User: The target is a GntR family transcriptional regulator from a Saprospiraceae bacterium, possibly just one domain of it.

Target sequence: MEFKKSLSIFEQIGMSVQENIINESWKEGDRIPSVREFATNVQVNPNTVMRSYTLLQDMGILENRRGIGFFVANGARSRSIQSRKDQFAEEFLPELFKAIDQLGIGWDELKAYYFHWKNKNNHETQQ

Starting minibinder, 74 residues: DDEEEKEFKAFLEGLNPEELIDRILDLMIELDYLEYEVKENGGDGKKEYENRADEVREQIPVAKIYFLKKLKEE

Backbone model:
Amino acid sequence: MEFKKSLSIFEQIGMSVQENIINESWKEGDRIPSVREFATNVQVNPNTVMRSYTLLQDMGILENRRGIGFFVANGARSRSIQSRKDQFAEEFLPELFKAIDQLGIGWDELKAYYFHWKNKNNHETQQ
Amino acid sequence: DDEEEKEFKAFLEGLNPEELIDRILDLMIELDYLEYEVKENGGDGKKEYENRADEVREQIPVAKIYFLKKLKEE
Repeated sequence: MEFKKSLSIFEQIGMSVQENIINESWKEGDRIPSVREFATNVQVNPNTVMRSYTLLQDMGILENRRGIGFFVANGARSRSIQSRKDQFAEEFLPELFKAIDQLGIGWDELKAYYFHWKNKNNHETQQ
Repeated sequence: DDEEEKEFKAFLEGLNPEELIDRILDLMIELDYLEYEVKENGGDGKKEYENRADEVREQIPVAKIYFLKKLKEE
């Protein structure tokens, strides 16, 4: 794993918005927090939030209704899921595959690790 | 244009004074960002940001009028 890749605040805002849309905390058609509200809640510069919202609008994930605010666009959940899948396949999977090759982990062993992790997370509900 | 202006005013009509102040602050932050982008861009990009900035400059006084009206009703 290389240490050069860290997510900028700009990227983290975009991922957070998409996560809320994917898990349906914000449903399609919902008005989301304003740039000012979001920036206050996460303690970042409003201009950074505005840039992230603008990019998400260009991606068809948000819709700006002028003077009213930003809304979850129609089809935003599907587009957000696909964007996250593409990022996962391009940026995370290669590092994972490299690591499991180096360690000699076969498919059955990897499956066992996943199943263990899945069961552990189901039993570790802390709130 | 006329539909968007009607939608904006209808939205403002449904807000209480505190929400109207929040909306005005939101618009001011958006204008600051748009003015920054006007300075940083040229050509078609600059024109787009200028048009959006002009819209927000017109919207802020409208929102202030609705705020004052709602204060008198309270």

What is the site like?

Model: It is rich in arginine. The target's helices present R36, N47, M50 and R51, and a strand-and-loop segment presents R65, R66, G67 and I68. Binder helix 2 reaches both areas, while helices 1 and 3 meet the latter. All structures and outcomes here are computed, and none comes from a binding measurement.

User: What does R23N do to the starting binder?

Model: It is predicted to improve binding and becomes the current lead. In helix 2, R23 hydrogen-bonds to the backbone of target G67 and I68, but also brings positive charge near target R31. Neutral N23 keeps the bond to G67, so relief from repulsion probably outweighs the lost contacts.

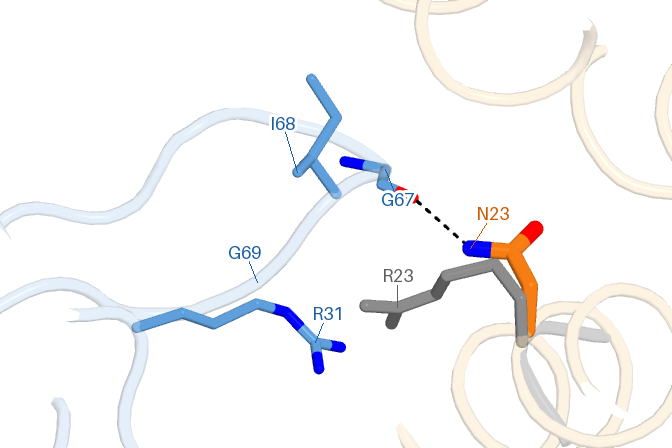
R23N near target R31, G67 and I68, with the old side chain gray, the new one orange and target residues blue. These views use one predicted model apiece and draw its polar contacts as dashes; the discussion ignores those that don't recur across predictions.

User: And R52Q, in helix 3?

Model: Predicted binding is essentially unchanged, so the current lead stays. Glutamine replaces a like-charge encounter with target R66 by a hydrogen bond. However, binder E4 loses its salt bridge to that arginine, which may cancel the benefit.

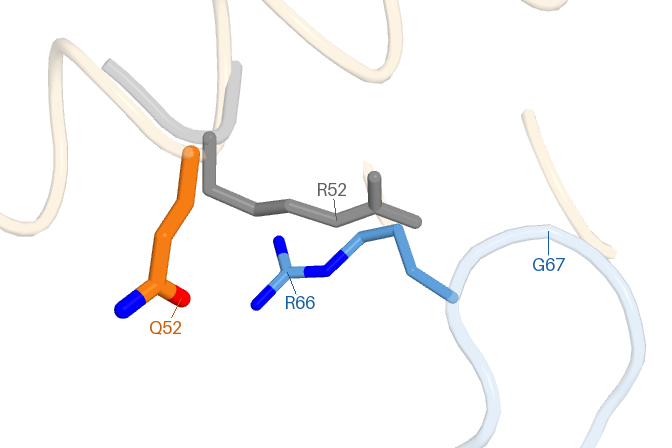
R52Q beside target R66 and G67.

User: How about E4D/Y33H?

Model: This variant underperforms in silico. In helix 1, the shorter D4 only grazes target R66, giving up the salt bridge. In helix 2, Y33 lies across target N47, M50 and R51, whereas the smaller histidine misses N47. Either loss of reach could be responsible.

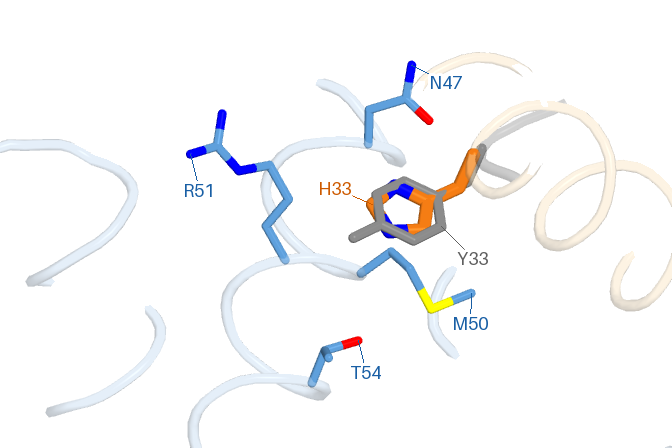
Y33H with target N47, M50 and R51.

User: What happens with E7K/N23S?

Model: The pair is predicted to destabilize the complex severely, leaving no reliable binding arrangement. In the current lead, helix 1's E7 rests against target I68 and N23 bonds to the target's G67 backbone. Lysine might be repelled by nearby target R65, and serine might be too short, but neither idea is tested alone.

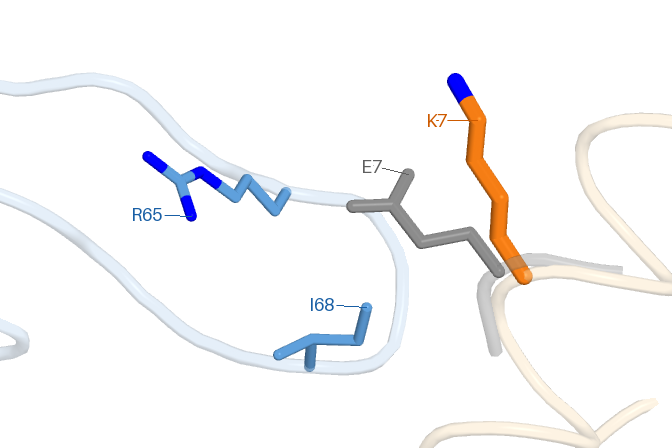
E7K near target R65 and I68.

User: What about E37K/Q59H?

Model: It is computed to be strongly unfavorable. Helix 2's E37 brushes target R51, while K37 finds no lasting partner, and binder Y33 slips off target N47. In helix 3, H59 sits more closely against target R66 and G67 than glutamine does. Charge reversal near R51 may hurt, though these modest contact changes hardly explain so large a drop.

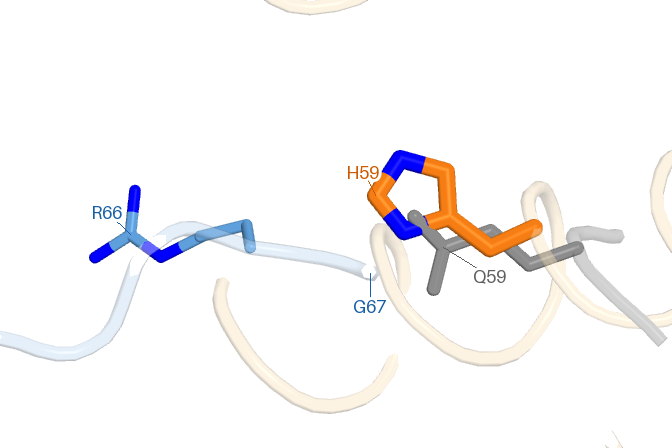
Q59H beside target R66 and G67.

User: And D22G/N23D?

Model: These edits are predicted to impair binding sharply, and the binder has no trustworthy placement. Glycine removes the side chain that pairs with target R36 and may loosen helix 2. Aspartate at 23 lacks the amide donor that presumably bonds to the target's G67 backbone. Both could contribute.

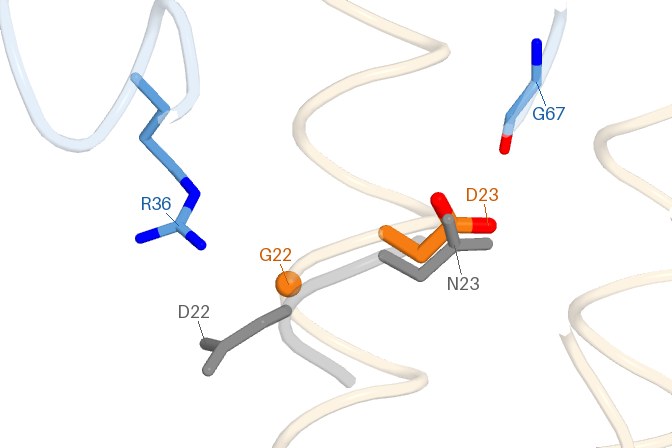
D22G/N23D with target R36 and G67.

User: How does F11I/L25Q/D32S fare?

Model: It underperforms badly in silico, with the docking too uncertain to read new contacts. In the current lead, helix 1's F11 leans on target I68, while helix 2's L25 meets target R36 and D32 skims target N47. Losing nonpolar surface at 11 and 25 could disturb the interface or the fold.

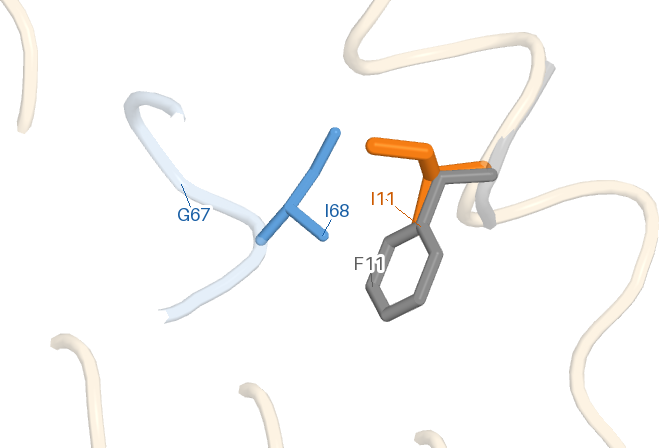
F11I near target G67 and I68, with the variant laid onto the earlier design's pose.

User: What does D2E/L34Y do?

Model: It is predicted to boost binding, and both edits enter the current lead. Position 2, in helix 1, stays off the target. In helix 2, L34 has no persistent contact, but the larger tyrosine reaches target M50, and aromatic rings suit methionine. That is the likelier cause, although neither edit is isolated. Helix 3's contacts also shift around target R66: Q59 settles against it, R52's charge moves away and E55 loses its salt bridge.

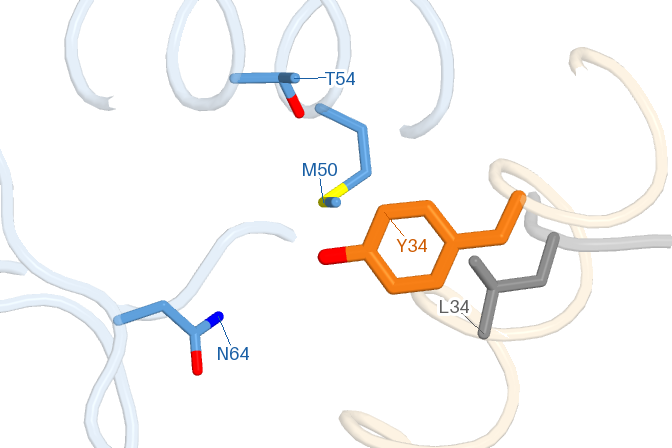
L34Y with target M50, T54 and N64.

User: And I29E/E30R/Y33A, all in helix 2?

Model: A large loss of binding is predicted. I29 covers target V35, R36 and P46, while glutamate retains only P46. Alanine at 33 gives up target R51. R30 adds contact with target F70 and a hydrogen bond to N64, and binder D26 gains backbone bonds, but both D22 and D26 lose their salt bridges to target R36. The new contacts apparently cannot replace the lost packing and charge pairing.

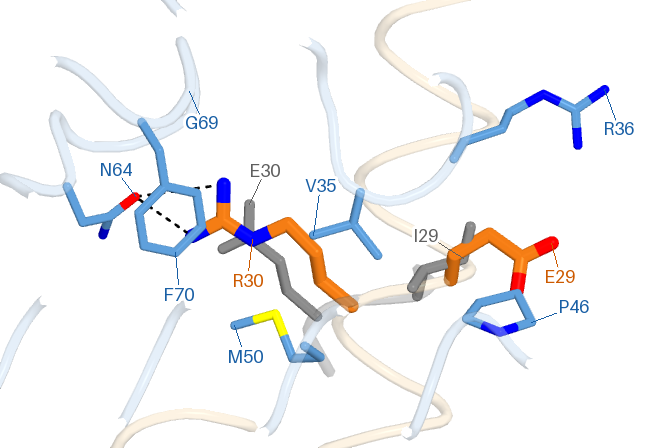
I29E/E30R among target V35, R36, P46, M50, N64 and F70.

User: What about F8H/L25K/Q59V?

Model: This variant outperforms in silico and takes over as the current lead. In helix 1, H8 keeps phenylalanine's contact with target G67. K25 lies along target R36, which leucine only grazes, perhaps using its hydrocarbon stem. V59 touches target G67 as well as R66, and binder E7 gains a salt bridge to target R65. A snugger fit may explain the gain, but no single edit can claim it.

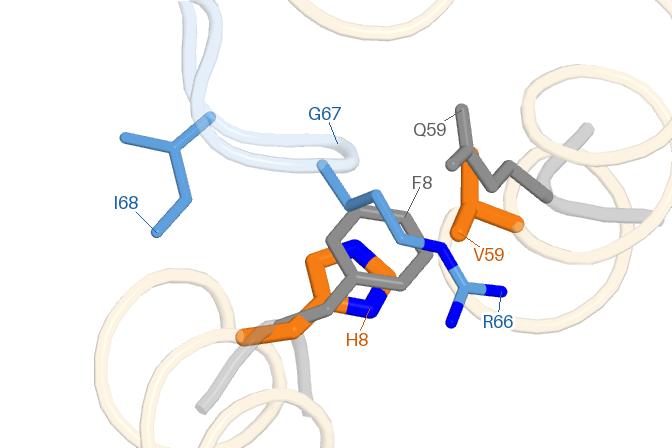
F8H/Q59V beside target R66, G67 and I68.

User: What does D22N do?

Model: The edit is computed to be neutral and is not kept. Asparagine still rests against target R36 without the salt bridge, and binder E30 picks up target F70. The charge at 22 seems dispensable, perhaps because binder D26 also pairs with R36.

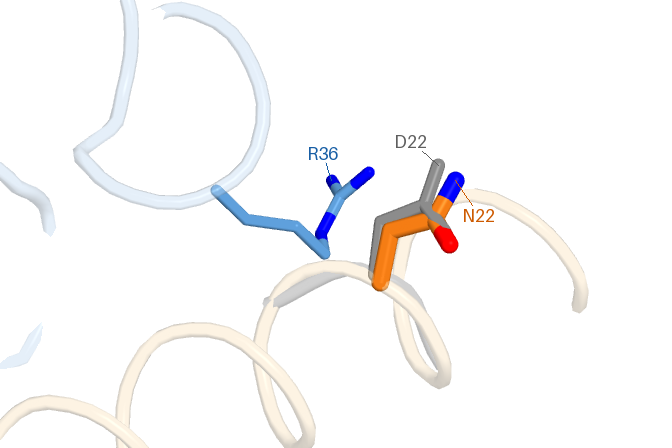
D22N next to target R36.

User: And N23L/L27K/Y49R?

Model: Together they are predicted to diminish binding greatly. Leucine at 23 cannot hydrogen-bond to target G67. Helix 2's K27 still touches that glycine but adds positive charge to a basic site. In helix 3, R49 loses tyrosine's contact with target T54, and binder K25 also leaves target R36. The damage could come from any of these.

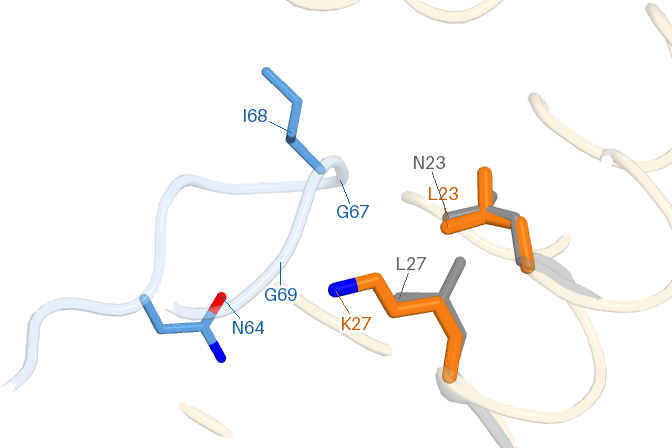
N23L/L27K near target N64, G67 and I68.

User: How about L68V in the binder?

Model: It performs about the same in silico, so the current lead stands. Neither side chain engages the target from this part of helix 3, consistent with the lack of effect.

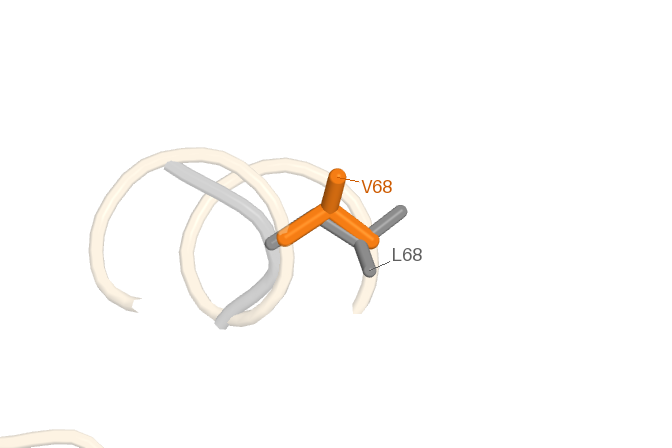
L68V, with no target residue close enough to draw.

User: What happens with D22Q/E30I/V62T?

Model: The combination is computed to be unfavorable. Q22 trades the salt bridge to target R36 for a hydrogen bond, I30 keeps contact with target M50, and helix 3's position 62 stays off the target. Binder K25 and I29 lose target R36 and P46, respectively. Since D22N is tolerated, disturbed packing along helix 2 is a likelier explanation than lost charge at 22.

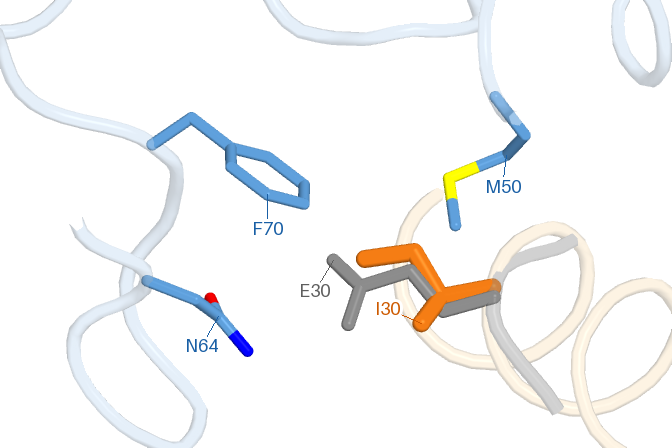
E30I with target M50, N64 and F70.

User: And N51D?

Model: Predicted binding holds level, and the edit is left out. This helix 3 position makes no lasting target contact in either form, so the added negative charge finds no arginine to pair with.

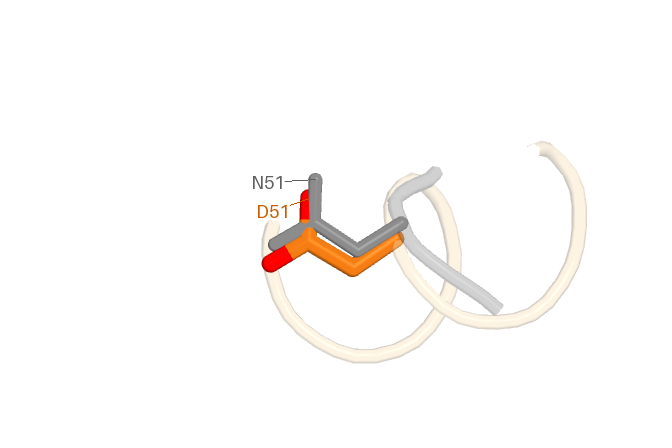
N51D, with no target residue within drawing range.

User: What about D22N/D32N?

Model: No real change in binding is predicted, and the current lead remains. N22 again keeps contact with target R36 without a salt bridge, while N32 just brushes target N47. Neither binder charge appears essential.

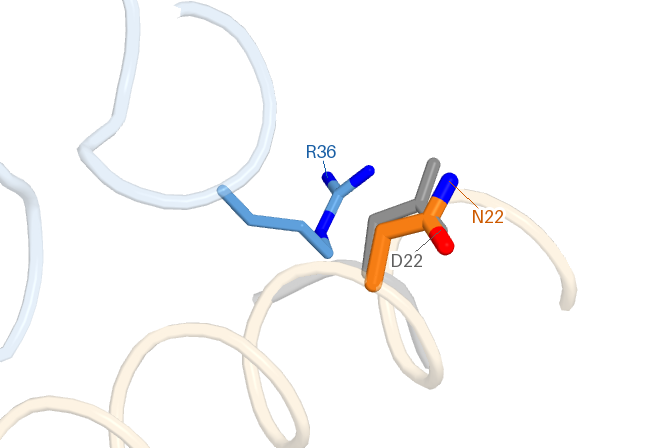
D22N beside target R36.

User: How does N23Q/D26V/R52E fare?

Model: It is predicted to destabilize the complex heavily. Q23 preserves the bond to the target's G67 backbone. Helix 2's V26, however, can make neither aspartate's hydrogen bond to target S34 nor its salt bridge to R36, and binder K25 now meets that arginine as a like charge. E52 forfeits R52's salt bridge to target D58, and binder Y49 leaves target T54. Losing D26 is a plausible cause, though it is not isolated.

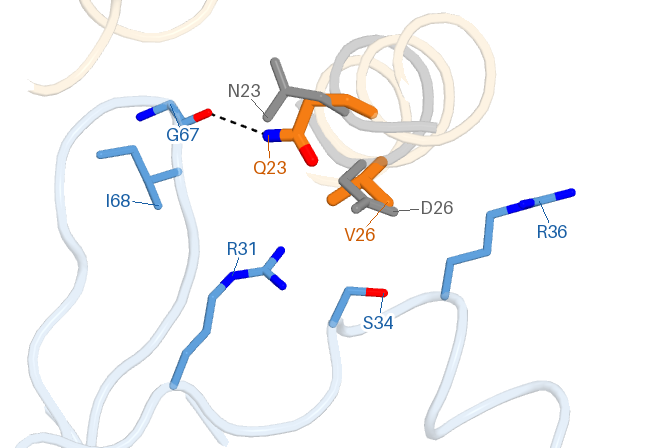
N23Q/D26V with target R31, S34, R36 and G67.

User: And F11E/Y49A?

Model: This pair is computed to be highly unfavorable. E11 still touches target I68 and forms a salt bridge with R65, but binder E7 loses both partners, and helix 1's contacts shift at H8 and L12. A49 no longer reaches target T54. The salt bridge merely changes hands while aromatic bulk disappears, which probably accounts for the decline.

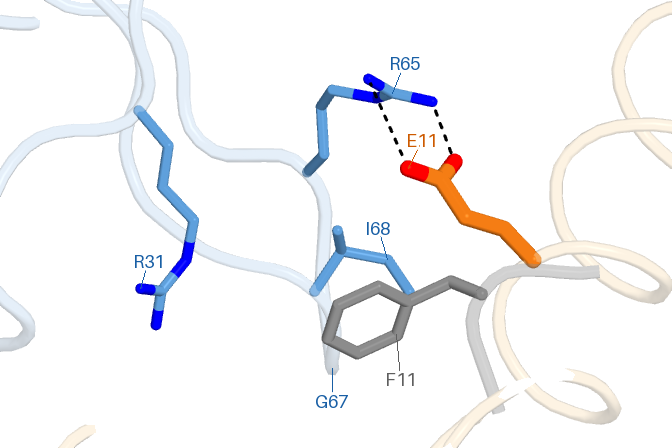
F11E near target R31, R65, G67 and I68.

User: Which design is best overall?

Model: The one carrying D2E/F8H/R23N/L25K/L34Y/Q59V. It far outperforms the start in silico, and its interface is predicted with confidence.

Final sequence: DEEEEKEHKAFLEGLNPEELIDNIKDLMIELDYYEYEVKENGGDGKKEYENRADEVREVIPVAKIYFLKKLKEE

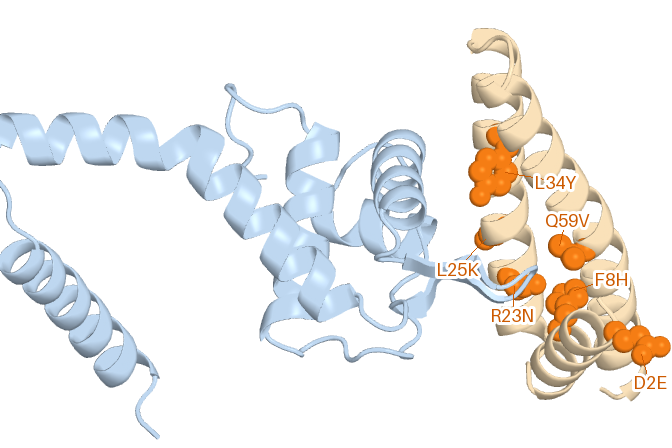
The final complex, with the target pale blue, the binder pale orange and side chains that differ from the start as orange spheres.

User: So what does this target want from a binder?

Model: The predictions favor a helix 2 that combines specific polar contacts with broad packing. Binder position 23 suits neutral asparagine, bonding to the target's G67 backbone, and 26 suits aspartate, engaging target S34 and R36. Position 22 accepts aspartate or asparagine. K25 and nonpolar I29 lie against target R36, while E30 and the aromatic Y33 and Y34 cover target M50.

Around that core, the favored design sets binder F11 against target I68, Y49 against T54, and H8, L27 and compact V59 against G67. Its charges have defined partners: binder E7 with target R65, binder E58 with target R66, and binder R52 with target D58.

The predictions argue against arginine at 23, stripping the rings from 11, 33 or 49, and making 26 nonpolar or 29 charged. Apart from the arginine, these warnings come from combined edits, so they are less certain for each position alone.